# Designing a minibinder around a tryptophan on a PspA/IM30 protein

A tryptophan offers its broad indole ring from a helix of the target, a PspA/IM30 family protein from Clostridium. Beside it lie an isoleucine and a tyrosine, with charged residues around the edges, and a 65-residue minibinder is modelled against this patch. Every structure and outcome here comes from computation, and none has been checked by experiment.

Target sequence: MEILKKLNLKRNASIKKYEEIVDLKKILDDLSLDFSNLLDKLSTLETDIEWINDICSDYDSKVKLAVQKGNIHLAKKALEKKITSDIELNHLYAKSNYLSECKSTIHMLLKELEDEYDNLVANYESKLNSKVSSSMKIFSNIESKLKTEFSNIEKGLDNLPPPTFDINIDEEIKKYL

Starting binder: MDEEAEKKFKEAEELKEQLRNLRKDAEENGLSDEEEYKIFLSLVKRLIKIGASDEALEAIKRYRQ

This is the structural model for those sequences.
Amino acid sequence: MEILKKLNLKRNASIKKYEEIVDLKKILDDLSLDFSNLLDKLSTLETDIEWINDICSDYDSKVKLAVQKGNIHLAKKALEKKITSDIELNHLYAKSNYLSECKSTIHMLLKELEDEYDNLVANYESKLNSKVSSSMKIFSNIESKLKTEFSNIEKGLDNLPPPTFDINIDEEIKKYL
Amino acid sequence: MDEEAEKKFKEAEELKEQLRNLRKDAEENGLSDEEEYKIFLSLVKRLIKIGASDEALEAIKRYRQ
Repeated sequence: MEILKKLNLKRNASIKKYEEIVDLKKILDDLSLDFSNLLDKLSTLETDIEWINDICSDYDSKVKLAVQKGNIHLAKKALEKKITSDIELNHLYAKSNYLSECKSTIHMLLKELEDEYDNLVANYESKLNSKVSSSMKIFSNIESKLKTEFSNIEKGLDNLPPPTFDINIDEEIKKYL
Repeated sequence: MDEEAEKKFKEAEELKEQLRNLRKDAEENGLSDEEEYKIFLSLVKRLIKIGASDEALEAIKRYRQ
């Protein structure tokens, strides 16, 4: 084989390997963005929990005031809103707990993926081709686990017990009388 | 008439008007989405604090659409 042909094959193989590493960086960045979106969803959920908790407290105060003034009809109306808010709040906490567990698992896997990407780059710069190939395989395995975790989030949310709003207002108002 | 209740009603109406105009006012003042959201959070918190929880729920529902 001519020396020039062999040098061209080496140059082409090196360029292809570099392009593969760039592609893996994009995968890492895309999964990091998906994690950032999960964090945003958790932040929104924590804000909603804070609001609904305060709203529930306000309705409770209105029940007490209406009872104090002898307006039982108004008290029942406020109590229905308070209990509805309590049920919604419990459902929001269940979602928050589930997504927090998803966050913990995904964060751990994402750190492993980042570490393996760093290993990949280090092995490539050291021209350790067999270790580059091994690192790519490990990266792909962690990537597959991450994609599975992200794809299962919505199914896990759908599996949470739905809120039930069967309220016996006549029984519940007795607690305030 | 309870003076405190009338004051809270007027404040609730003012807060609802500010919420209604929030997007327009934010655009006119060149606010980022994050700055607009912080104002929204503040207005909702004030509604709840004065006992306008029905109005606060409606504002939250509309914003989350």

Binder helices 2 and 3 surround target Trp51, while the loop between them approaches target Asp58 and Lys62. Each mutant is made from, and compared with, the baseline, meaning the best design so far.

## Helix 2 and the loop beyond it

Problem: Binder Leu43, in helix 2, has no lasting contact with the target. What does swapping Leu43 to Lys do?

Solution: The swap is predicted to stabilize the complex, and Lys43 joins the baseline. The lysine makes no steady contact either, so the contacts do not explain the gain.

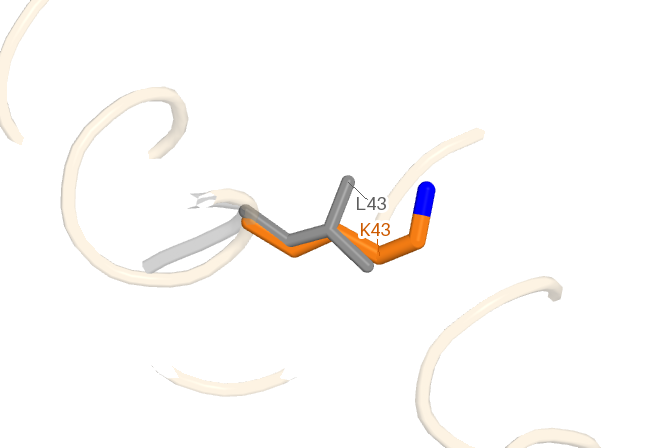
Binder Leu43 to Lys, with no target residue near enough to draw; close-ups show the old side chain in gray, the new one in orange and target residues in blue. Each close-up shows one of several predicted models, with close polar atoms joined by dashes; the description keeps to bonds found in a majority of the models.

Problem: Binder Ala52 sits in the loop and grazes target Asp58. How does Ala52 to Gln fare?

Solution: This mutant is predicted to destabilize the complex greatly, and no reliable binding pose emerges. The turn may lack room for a longer side chain, and the baseline keeps alanine.

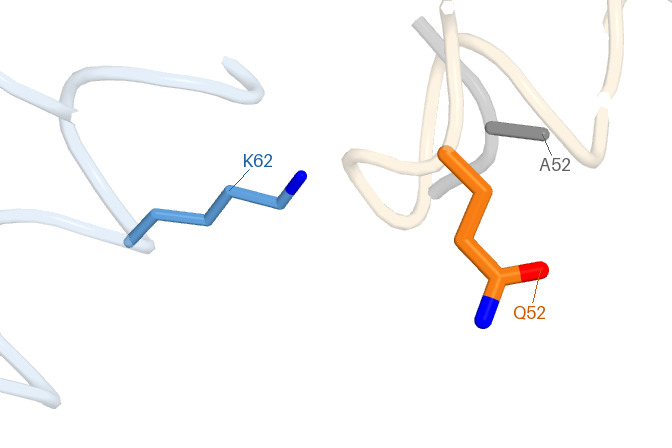
Binder Ala52 to Gln, shown with target Lys62.

Problem: Binder Gly51, in the loop, makes a backbone hydrogen bond to target Lys62. Binder Asp54, in helix 3, hydrogen-bonds to target Tyr59 and forms a salt bridge with target Lys81. What follows from Gly51 to Trp together with Asp54 to Gly?

Solution: The pair is predicted to destabilize the complex severely and is dropped. The binder's placement becomes uncertain. A bulky ring could distort the turn, and glycine lacks the carboxylate that served two partners, but the effects cannot be separated.

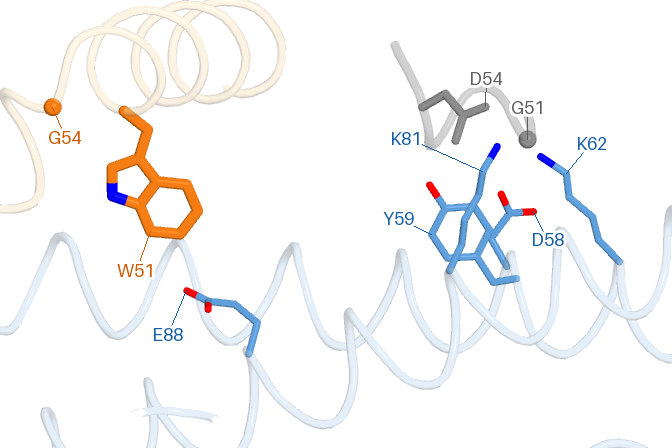
Binder Gly51 to Trp and Asp54 to Gly, overlaid on the baseline pose with target Asp58, Tyr59, Lys62, Lys81 and Glu88.

## Helix 1 and the face toward the tryptophan

Problem: Binder Lys7 lies in helix 1, without a steady partner on the target. What is expected of Lys7 to Ala?

Solution: Predicted stability stays about the same, and the swap is not kept. Alanine also has no steady partner, which suggests that this position contributes little to the interface.

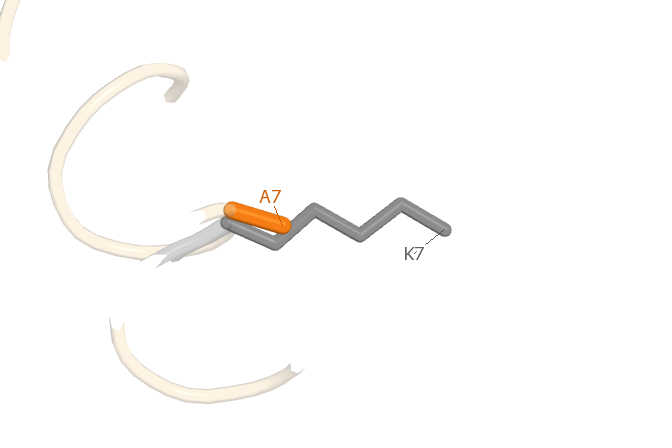
Binder Lys7 to Ala, with no target residue close enough to show.

Problem: Binder Ile48, in helix 2, rests against target Trp51, Asp54 and Ile55, and the backbone of binder Gly51 bonds to target Lys62. What happens with Ile48 to Val plus Gly51 to Leu?

Solution: A large destabilization is predicted, with no dependable pose, so the baseline stands. The shorter valine may leave a gap, leucine may strain the loop, or both.

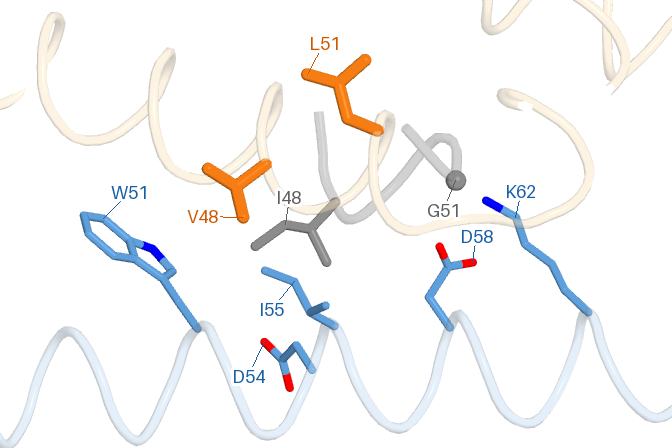
Binder Ile48 to Val and Gly51 to Leu, overlaid on the baseline pose with target Trp51, Asp54, Ile55, Asp58 and Lys62.

Problem: Binder Leu41, in helix 2, lies against target Trp51, while binder Arg62, in helix 3, has no persistent target contact. How do Leu41 to Lys and Arg62 to Glu affect the complex?

Solution: Together they are predicted to stabilize it, and both enter the baseline alongside Lys43. Lys41 still touches target Trp51 and also reaches target Thr47, whereas Glu62 finds no steady partner. Lysine's methylene groups can plausibly cover a ring while its charge stays in water, though neither swap can be credited alone.

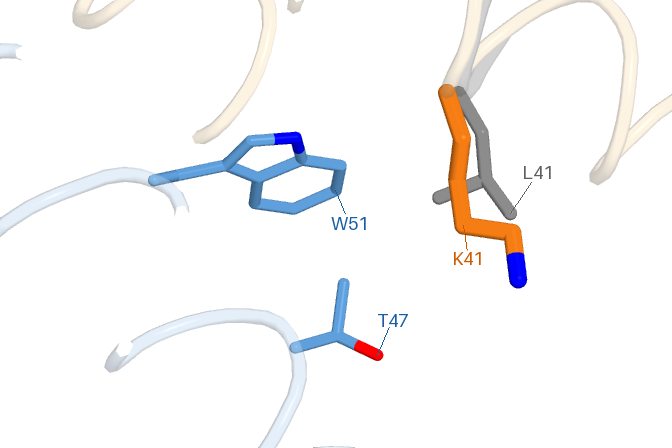
Binder Leu41 to Lys, shown with target Thr47 and Trp51.

## The hydrophobic patch and its polar rim

Problem: Binder Tyr37, in helix 2, only brushes target Thr47 and Trp51, and binder Gly51 holds its backbone bond to target Lys62. What comes of Tyr37 to Phe with Gly51 to Phe?

Solution: These swaps are predicted to destabilize the complex sharply, and neither is kept. No trustworthy pose remains to inspect. Adding a ring to the turn seems more disruptive than removing a peripheral hydroxyl, but this mutant cannot establish that.

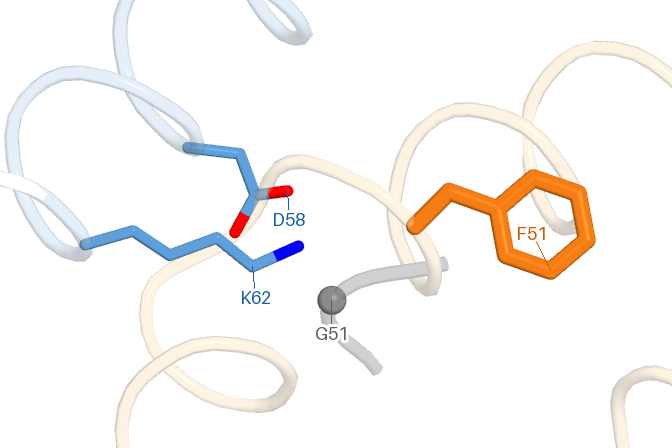
Binder Gly51 to Phe, overlaid on the baseline pose with target Asp58 and Lys62.

Problem: Binder Val44, in helix 2, presses on target Trp51, and binder Asp54 engages target Tyr59 and Lys81. What is the effect of Val44 to Met and Asp54 to Val?

Solution: The complex is predicted to be far less stable, with its arrangement unresolved, and the baseline is unchanged. Valine cannot supply aspartate's hydrogen bond or salt bridge, and methionine might crowd the indole. Either could be responsible.

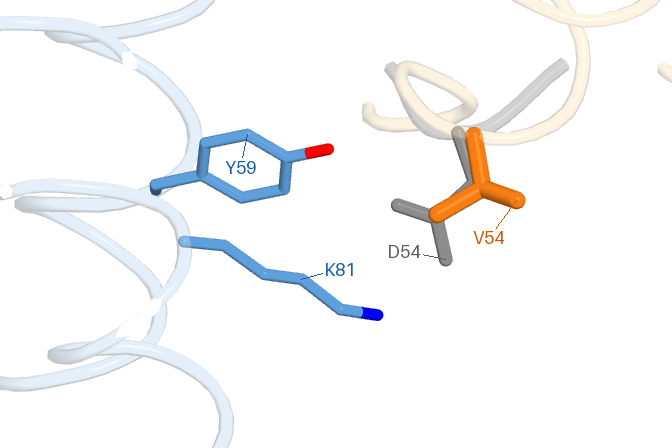
Binder Asp54 to Val, overlaid on the baseline pose with target Tyr59 and Lys81.

Problem: Binder Gly51 meets target Lys62 through its backbone. What does Gly51 to Gln do on its own?

Solution: This single swap is predicted to destabilize the complex greatly, leaves no reliable pose and is discarded. Glutamine has the same backbone bonding groups, so the likely issue is shape: the turn may need angles or tight spacing that suit glycine. That would also fit the mutants carrying Trp, Leu or Phe here, although each had a second swap.

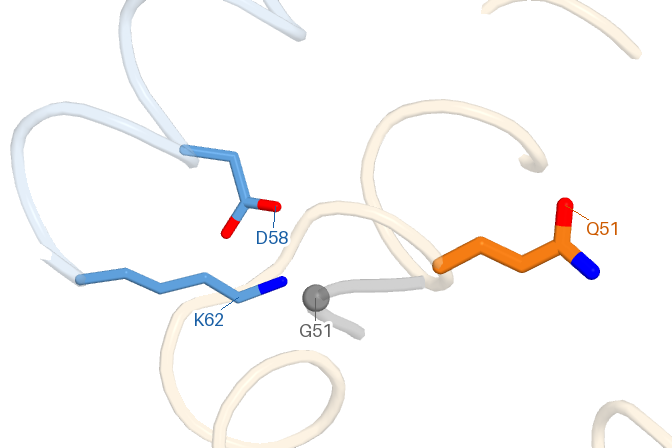
Binder Gly51 to Gln, overlaid on the baseline pose with target Asp58 and Lys62.

## Along helix 3

Problem: Binder Arg64, near the end of helix 3, leans on target Thr44, hydrogen-bonds to its backbone and forms a salt bridge with target Asp48. How does the complex respond to Arg64 to Asp?

Solution: The charge reversal is predicted to destabilize it, so arginine stays. Asp64 has no steady target contact, probably because it is short and carries the same charge as target Asp48. Binder Tyr37 now settles against target Trp51, without making up the loss.

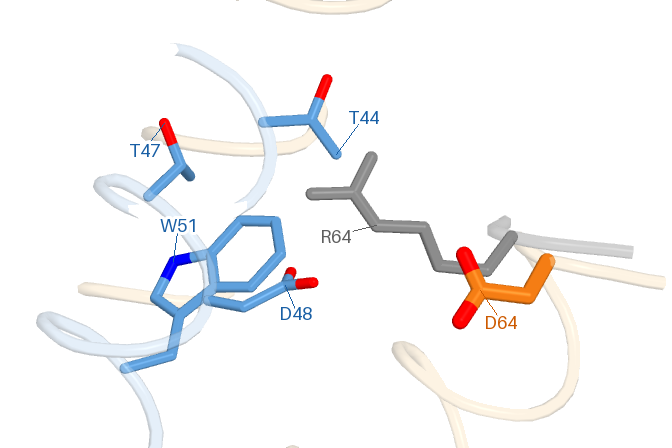
Binder Arg64 to Asp, shown with target Thr44, Thr47, Asp48 and Trp51.

Problem: Binder Leu57, in helix 3, nestles against target Ile55 and Tyr59. What does Leu57 to Phe bring?

Solution: Phenylalanine is predicted to destabilize the complex and is not adopted. It keeps target Ile55, leaves Tyr59 and reaches target Ile52, Thr84 and Glu88. The rigid ring may fit awkwardly, pushing nonpolar surface against polar neighbors.

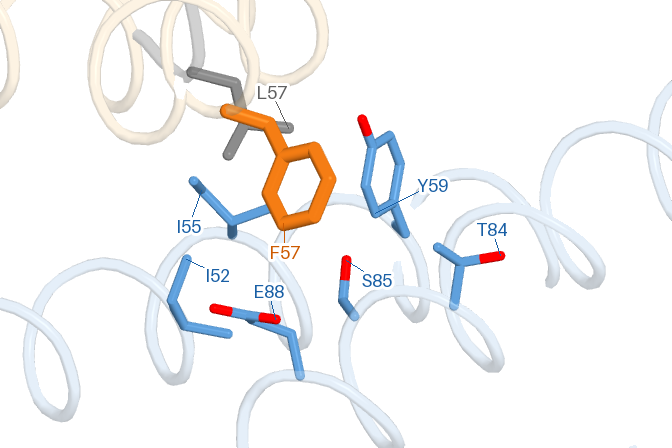
Binder Leu57 to Phe, shown with target Ile52, Ile55, Tyr59, Thr84, Ser85 and Glu88.

Problem: Starting again from binder Leu57 against target Ile55 and Tyr59, what about Leu57 to Met?

Solution: The prediction is essentially unchanged, and leucine remains in the baseline. Methionine touches target Ile52 and Ile55. Since it also gives up Tyr59, that loss alone is unlikely to explain phenylalanine's result, and a flexible chain probably adapts better than a ring.

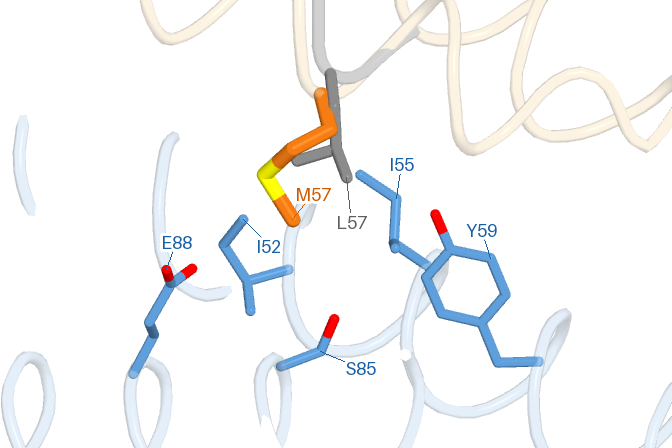
Binder Leu57 to Met, shown with target Ile52, Ile55, Tyr59, Ser85 and Glu88.

Problem: Binder Ala56, also in helix 3, makes glancing contact with target Ile55. What results from Ala56 to Leu?

Solution: Leucine is predicted to destabilize the complex severely, so alanine is retained. The binder cannot be placed with confidence. Perhaps the space is already tight, and extra bulk disturbs the interface or the binder's own helices.

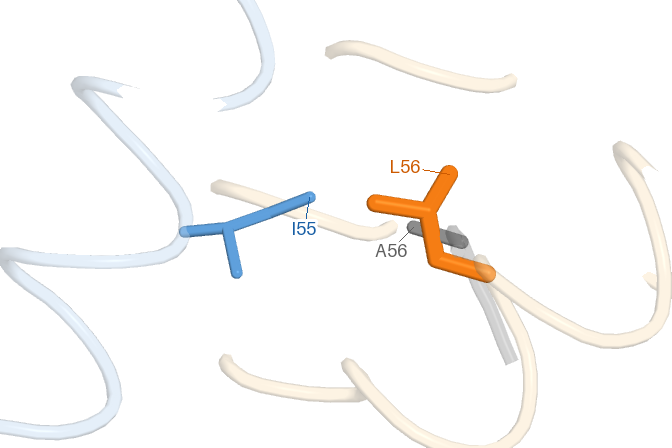
Binder Ala56 to Leu, overlaid on the baseline pose with target Ile55.

## Opposite edges of the interface

Problem: Binder Tyr37 skims target Thr47 and Trp51, while binder Ala52 now lightly touches target Asp58 and Lys62. How does Tyr37 to Glu with Ala52 to Pro compare with the baseline?

Solution: Strong destabilization is predicted, with no clear pose, and both swaps are set aside. Proline could force the loop out of shape, and glutamate brings negative charge toward an acidic target helix, but their shares are unknown.

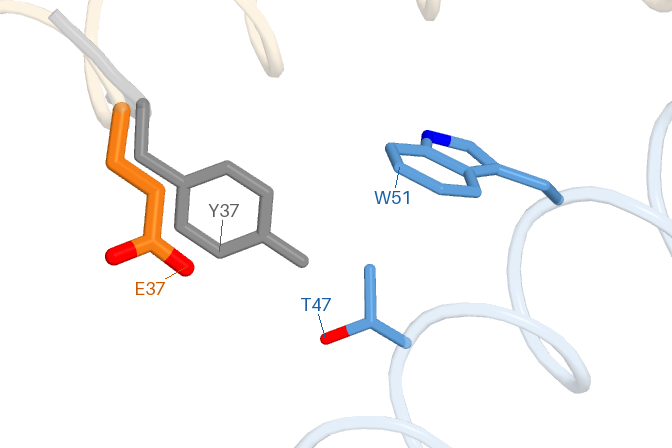
Binder Tyr37 to Glu, overlaid on the baseline pose with target Thr47 and Trp51.

Problem: Binder Ser53, at the start of helix 3, fits against target Ile55, Asp58 and Tyr59 and hydrogen-bonds to that aspartate. Binder Tyr37 just reaches target Thr47 and Trp51. What do Tyr37 to Leu and Ser53 to Ile do together?

Solution: They are predicted to destabilize the complex greatly and are not carried forward. No convincing pose is found. Isoleucine removes a hydroxyl and adds bulk in close quarters, a plausible cause, though the swap at position 37 may contribute.

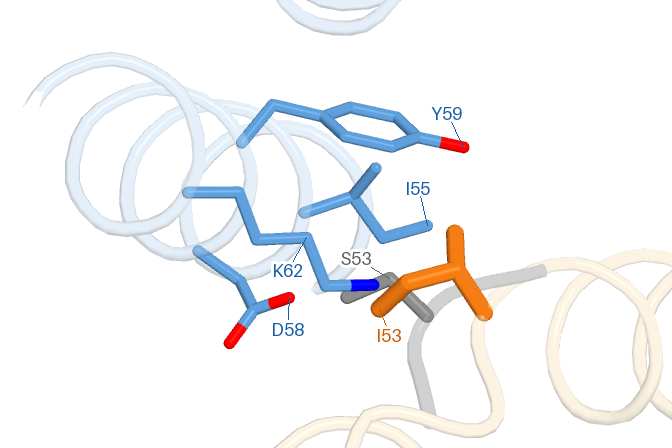
Binder Ser53 to Ile, shown with target Ile55, Asp58, Tyr59 and Lys62.

## The whole interface

The best design carries Leu41 to Lys, Leu43 to Lys and Arg62 to Glu. Together these are predicted to stabilize the complex relative to the start, and the interface is modelled with confidence.

Final binder: MDEEAEKKFKEAEELKEQLRNLRKDAEENGLSDEEEYKIFKSKVKRLIKIGASDEALEAIKEYRQ

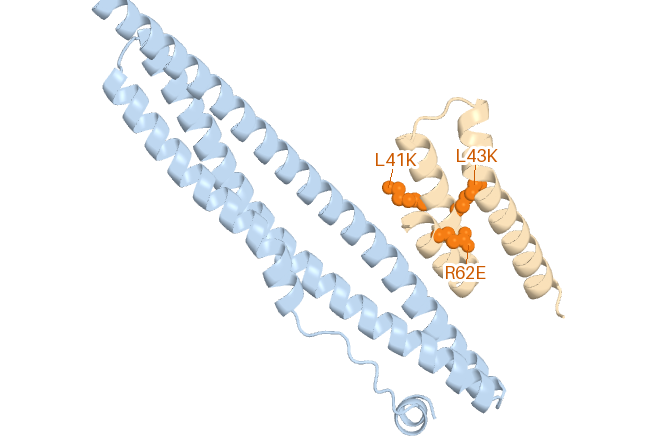
The whole final complex, with the target in pale blue, the binder in pale orange and side chains that differ from the start as orange spheres.

The predictions favor a binder that surrounds target Trp51 with nonpolar side chains, here Phe40, Val44, Ile48 and Ile60, with Lys41 accepted at the edge. Beside target Ile55, binder position 57 does better with leucine or methionine than with phenylalanine.

Polar contacts flank this core in the favored models. Binder Arg64 supplies a long, positive side chain for target Asp48. Binder Ser53 offers a small hydroxyl to target Asp58, and binder Asp54 offers a carboxylate to target Tyr59 and Lys81, although these two were changed only in paired swaps.

Around the turn, the predictions favor keeping the binder small, with Gly51, Ala52 and Ala56. They argue against added bulk at those positions, an aromatic ring at 57 and an acidic side chain at 64.